Mutating a nanobody against a bacterial acyl carrier protein

The target was a bacterial acyl carrier protein: MKEIILSILLSIRPEAEFKQSVNFLEDGYLDSFDIIILVSELEKEFNILIPGEQVSPENFMNISTIVSLLDSLINK

The starting binder was a nanobody of 122 residues: DVQLVESGGGSVQAGGSLRLSCAASGRTSSIAVYAWFRQAPGKEREFVVAISLKRGKTSYADSVKGRFTISVDNAKDTVYLQMNSLKPEDTAVYYCAAIEEIGGVGFFKPYWGLGTQVTVSS

All structures and effects on binding were computed, so they are plausible estimates and not measurements. Residues are numbered sequentially along each chain, not by an antibody scheme.

The nanobody sat against a largely helical surface, using its framework and all three binding loops (CDR1 to CDR3). Its Val33, Ala50, Ser52 and Ser59 gathered around target Phe33, while its Phe37, Phe47 and Ile99 met target Ile36. Binder Arg55 formed salt bridges with target Asp31 and Asp34, close to the like charge of target Arg13. Binder Glu101 hydrogen-bonded to target Ser32, and binder Phe108 rested on target Leu25, Ile35, Val55, Ser56 and Pro57.

1. The first mutant changed threonine 58 to asparagine in CDR2, where the threonine had grazed target Phe33. The mutation left predicted binding about where it was, and the starting design was retained. Asparagine made the same marginal contact.

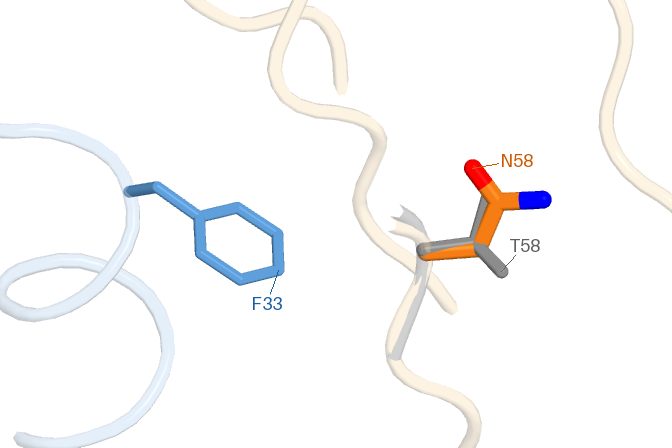
Threonine 58 to asparagine near target Phe33, with the old side chain in gray, the new in orange and the target in blue. Dashes in these pictures mark polar contacts in a single prediction; the description keeps to bonds found in a majority of the models.

2. Valine 33 to threonine altered a CDR1 residue that lay against target Ser32 and Phe33. The modelled interface became stronger, and this became the best design so far. Threonine kept both contacts and added hydrogen bonds to target Ser32 and the backbone of target Phe33. Nearly the same shape as valine, it probably supplied a useful hydroxyl without disturbing the fit.

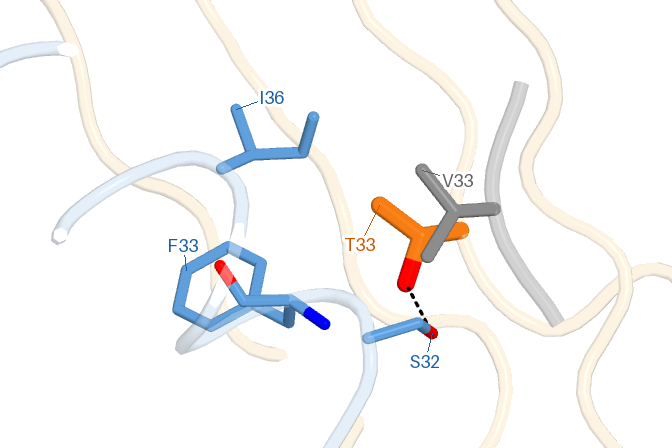
Valine 33 to threonine, with target Ser32, Phe33 and Ile36.

3. This mutant combined lysine 57 to isoleucine in CDR2 with lysine 109 to arginine and proline 110 to leucine in CDR3. Lys57 had rested on target Phe33, Lys109 had no stable contact, and Pro110 had skimmed target Gly52 and Val55. The mutant was expected to bind more tightly than the best design so far, and all three mutations were kept. Ile57 stayed on target Phe33, Arg109 reached target Glu53, and Leu110 settled against target Val39, Gly52 and Val55. Among other shifts, target Ile36 gained binder Thr33 and Ala35 as neighbours and lost binder Phe47. Fuller nonpolar packing may explain the gain, though no mutation was tested alone.

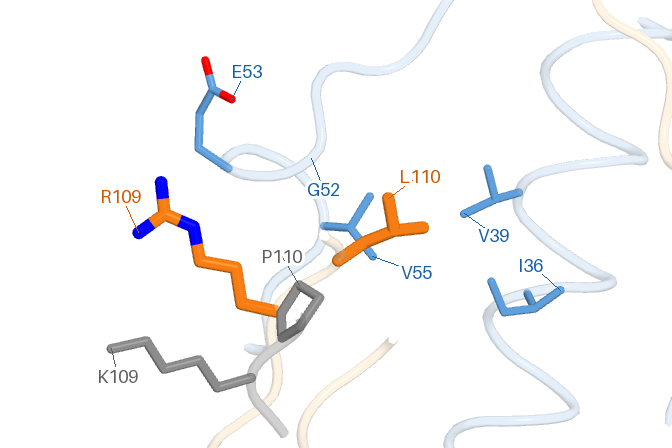
Proline 110 to leucine and lysine 109 to arginine, with target Ile36, Val39, Gly52, Glu53 and Val55.

4. Isoleucine 51 to tryptophan and serine 59 to tryptophan, in CDR2, accompanied arginine 109 to tyrosine. Ile51 had brushed target Phe33, Ser59 had lain against it, and Arg109 had met target Glu53. The target was predicted to find this mutant a looser partner, and it was set aside. Trp51 made no lasting contact, Trp59 remained on target Phe33, and Tyr109 moved to target Ser56 and Pro57. Added bulk in CDR2 or the loss of a positive charge beside the target's glutamate could have been responsible.

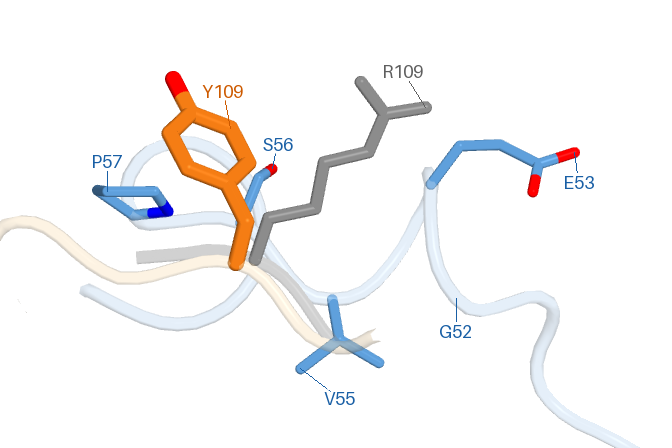
Arginine 109 to tyrosine, with target Gly52, Glu53, Val55, Ser56 and Pro57.

5. Serine 52 to isoleucine, in CDR2, was paired with arginine 109 to tyrosine. The old residues had touched target Phe33 and Glu53, respectively. Modelling suggested that the binder lost much affinity, and the pair was dropped. Tyr109 again lay on target Ser56 and Pro57. Ile52 still touched target Phe33, but binder Thr33 lost its packing and hydrogen bond there, along with its contact to target Ile36. The branched isoleucine may have crowded the site, although its effect was not isolated.

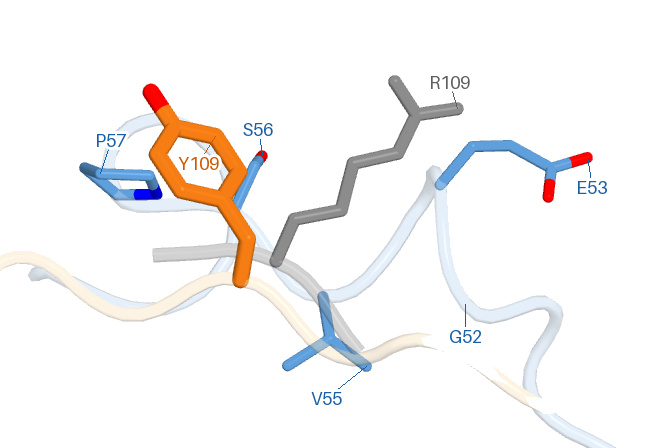
Arginine 109 to tyrosine in this mutant, near target Glu53, Ser56 and Pro57.

6. Alanine 32 to glutamate, in CDR1, came with serine 59 to aspartate and arginine 109 to valine. The alanine had grazed target Ser32, while the serine and arginine had met target Phe33 and Glu53. With these mutations introduced, predicted binding weakened greatly, and none was kept. Glu32 remained peripheral, Asp59 lay on target Phe33, and Val109 only brushed target Val55. A carboxylate against an aromatic ring was one plausible cost, and losing the arginine's acidic partner was another.

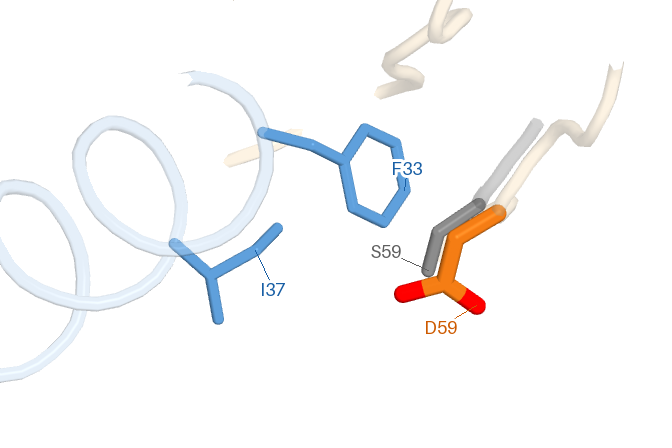
Serine 59 to aspartate, with target Phe33 and Ile37.

7. Glutamate 100 to phenylalanine changed a CDR3 residue with no stable target contact. Placed in the best design so far, it left computed binding essentially unmoved and was not adopted. The ring likewise found no partner on the target.

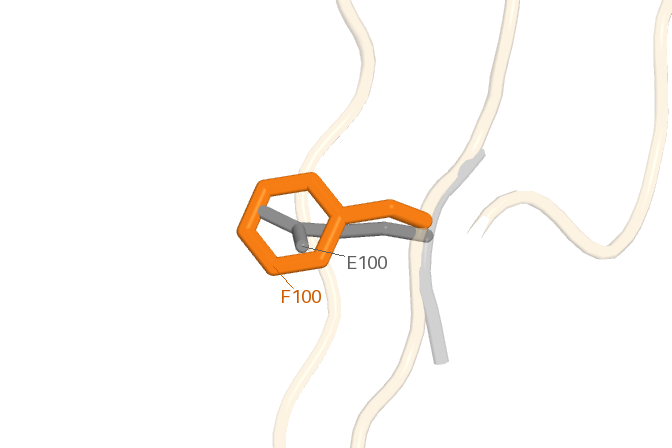
Glutamate 100 to phenylalanine, with no target residue near enough to draw.

8. Glycine 103 to proline replaced another CDR3 residue that did not engage the target. The modelled interface became neither stronger nor weaker, and glycine stayed. Proline also remained out of contact. Elsewhere, binder Phe47 regained target Ile36, while binder Val105 left target Leu25.

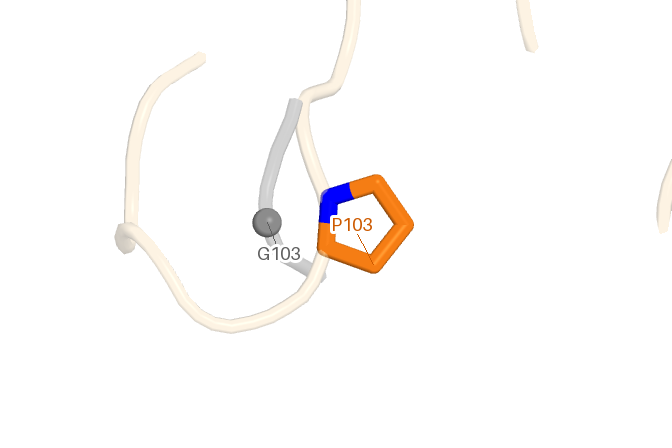
Glycine 103 to proline, with no target residue in range.

9. Valine 105 to tryptophan enlarged a CDR3 residue that leaned on target Leu25. The mutant was expected to bind about as well as the best design so far and was not pursued. Tryptophan touched the same leucine, so its extra surface apparently added little.

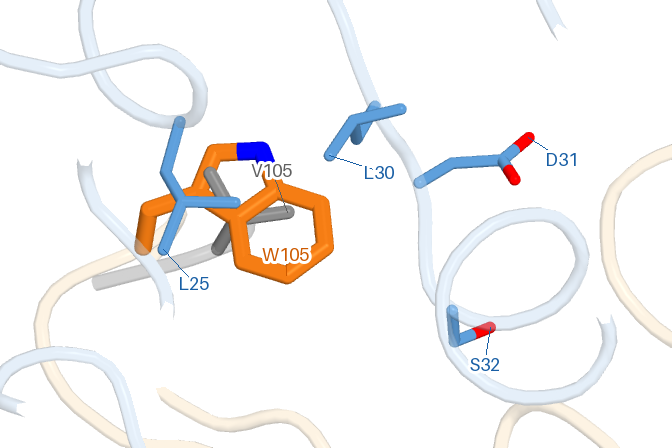
Valine 105 to tryptophan, with target Leu25, Leu30, Asp31 and Ser32.

10. Threonine 33 to leucine replaced the CDR1 residue that touched target Ser32, Phe33 and Ile36 and hydrogen-bonded to the first two. The target was predicted to find this mutant a tighter partner, and it became the best design so far. Leucine met the same residues without the hydrogen bonds. Binder Arg55 gained contact with target Phe33, and binder Glu101 lost its bond to target Ser32. Filling the site with a larger nonpolar group probably outweighed the polar bonds, whose value is partly offset by the cost of shedding water.

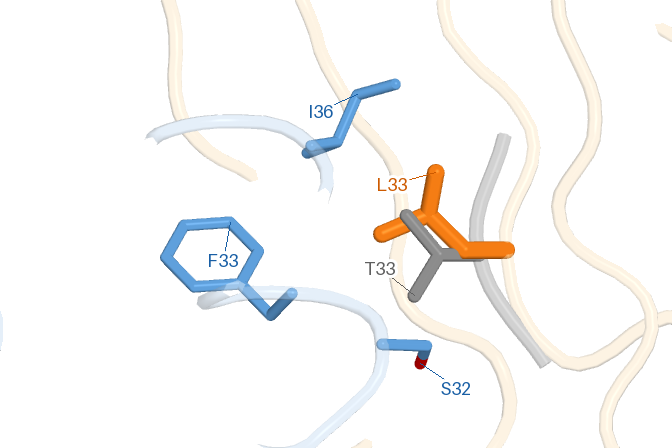
Threonine 33 to leucine, with target Ser32, Phe33 and Ile36.

11. Leucine 33 to lysine was combined with leucine 110 to proline. Leu33 had covered target Ser32, Phe33 and Ile36, and Leu110 had covered target Val39, Gly52 and Val55. Modelling suggested a large loss of affinity, and both leucines were retained. The mutant could not be placed reliably on the target, so its contacts were unknown. A charge at one nonpolar site and a shorter reach at the other may both have contributed.

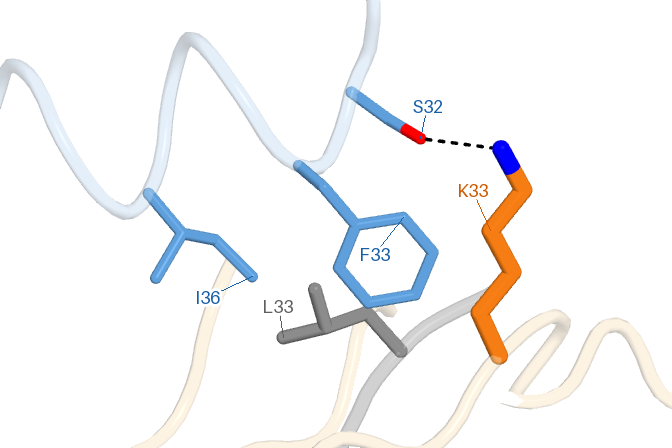
Leucine 33 to lysine, with target Ser32, Phe33 and Ile36.

12. Glycine 56 to aspartate added a charge at a CDR2 position with no lasting target contact. With it introduced, predicted binding stayed about the same, and it was not carried forward. Aspartate did not engage the target either.

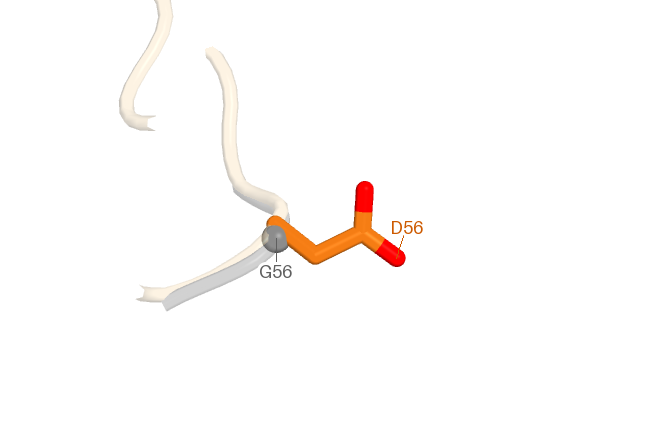
Glycine 56 to aspartate, with no target residue close enough to show.

13. Glycine 103 to proline was tried again, now alongside binder Leu33, with the glycine still free of the target. It left computed binding much where it was, and the design was unchanged. Proline again made no stable contact.

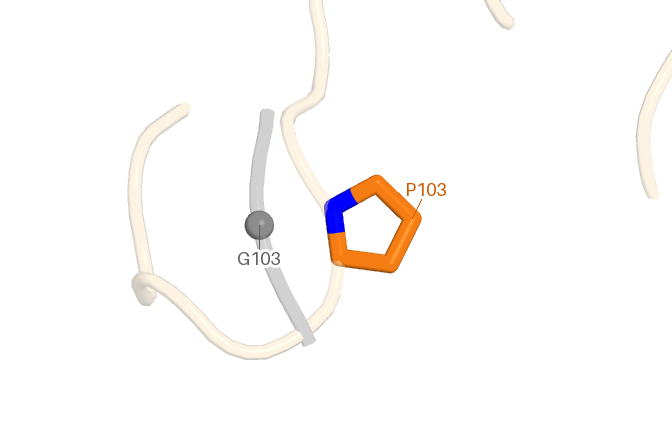
Glycine 103 to proline, with no target residue nearby.

14. Leucine 33 to glycine was joined by isoleucine 99 to histidine in CDR3. Both old residues had touched target Ser32 and Ile36, with the leucine also on target Phe33 and the isoleucine on target Ile35. The modelled interface became far weaker, and the mutant was discarded. Gly33 lost contact, while His99 hydrogen-bonded to target Ser32 and touched target Phe33 and Ile36, but not Ile35. Binder Arg55 and Ser59 also stopped packing against target Phe33. The new polar bond apparently could not replace two aliphatic side chains.

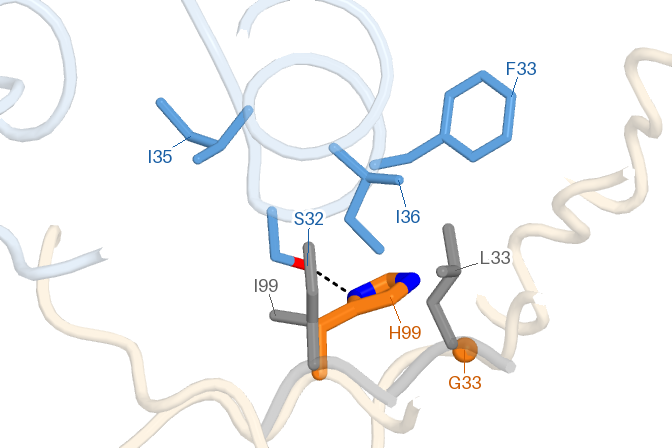
Isoleucine 99 to histidine and leucine 33 to glycine, with target Ser32, Phe33, Ile35 and Ile36.

15. Isoleucine 99 to threonine changed only the residue spanning target Ser32, Ile35 and Ile36. The mutant was expected to bind less tightly than the best design so far, and isoleucine stayed. Threonine kept target Ser32 and Ile36 but missed Ile35, suggesting that it was too short or too polar for this patch.

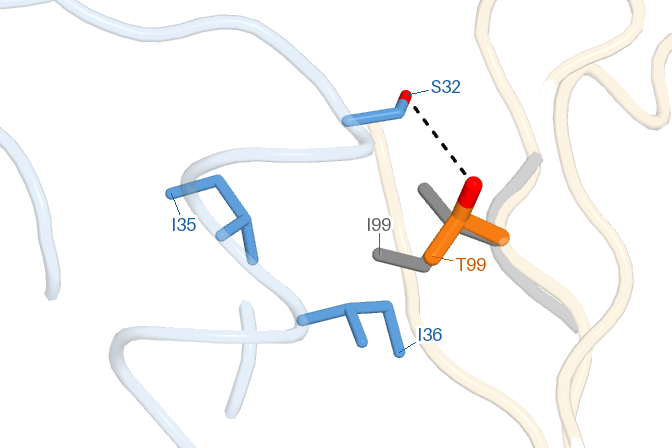
Isoleucine 99 to threonine, with target Ser32, Ile35 and Ile36.

16. Glycine 103 to proline and glycine 104 to glutamate replaced adjacent CDR3 residues, neither in stable contact with the target. The target was predicted to find this mutant a tighter partner, and both mutations were kept. Neither new residue engaged the target, though binder Glu101 recovered its hydrogen bond to target Ser32. Proline alone had been neutral, which pointed to the glutamate or the combination. Their own contacts did not explain the gain, but a less flexible loop was one possibility.

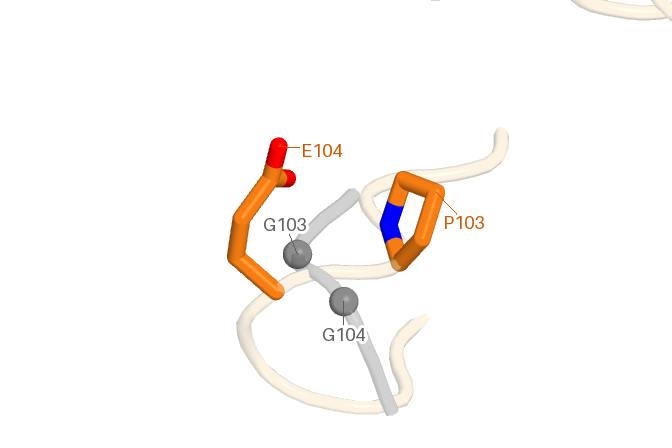
Glycine 103 to proline and glycine 104 to glutamate, with no target residue near enough to draw.

17. Isoleucine 99 to lysine replaced the side chain lying on target Ser32, Ile35 and Ile36. Modelling suggested that the binder lost much of its affinity, and the mutation was rejected. No dependable arrangement of the complex emerged. Burying a charge against the target's two isoleucines was the likely difficulty.

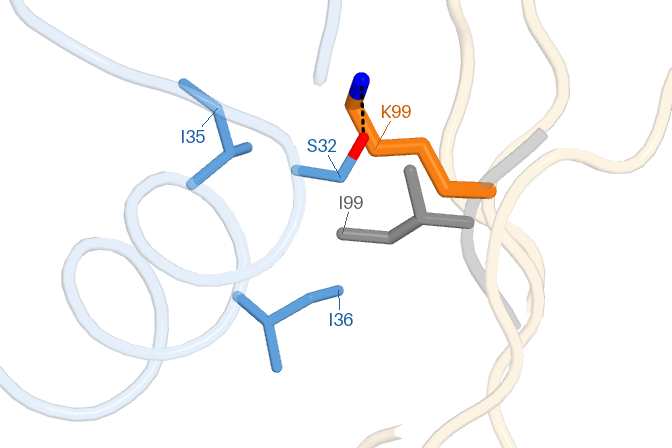
Isoleucine 99 to lysine, with target Ser32, Ile35 and Ile36.

The best design overall was mutant 16: DVQLVESGGGSVQAGGSLRLSCAASGRTSSIALYAWFRQAPGKEREFVVAISLKRGITSYADSVKGRFTISVDNAKDTVYLQMNSLKPEDTAVYYCAAIEEIPEVGFFRLYWGLGTQVTVSS

It differed from the start in carrying Leu33, Ile57, Pro103, Glu104, Arg109 and Leu110. Its interface was modelled with confidence, and its predicted binding was far better than that of the starting design.

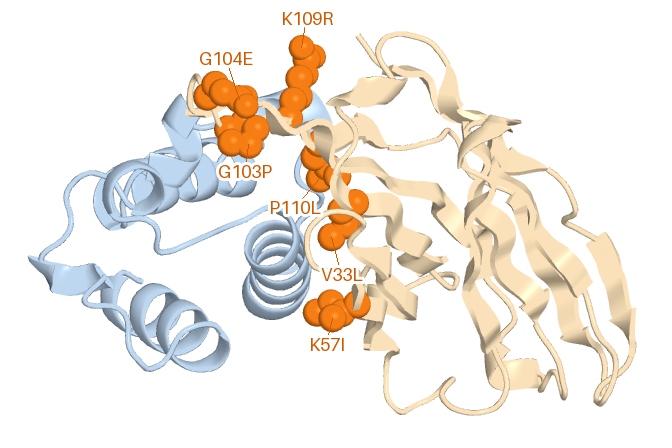
The final complex, with the target in pale blue, the binder in pale orange and the mutated side chains as orange spheres.

The predictions favored nonpolar cover for the target helix bearing Ser32, Phe33, Ile35 and Ile36. Of the residues tried, leucine served best at binder position 33 and isoleucine at 99. Around target Phe33, the favored binder had small serines at 52 and 59, isoleucine at 57, and Arg55 bridging to target Asp31 and Asp34. Binder Phe108 and Leu110 covered a second patch around target Val55, with binder Arg109 beside target Glu53. Binder Arg55 and Phe108 were never varied, and positions 52, 57, 59, 109 and 110 changed only in combinations, so their preferences were less certain.

The clearest thing to avoid was a polar or charged residue at binder position 99. The predictions also disfavored combinations that put lysine or glycine at 33, enlarged or charged the CDR2 serines, or removed Arg109. Single mutations at or beyond the edge of the interface did little, although Pro103 with Glu104 showed that a loop could improve predicted binding through residues with no stable target contact.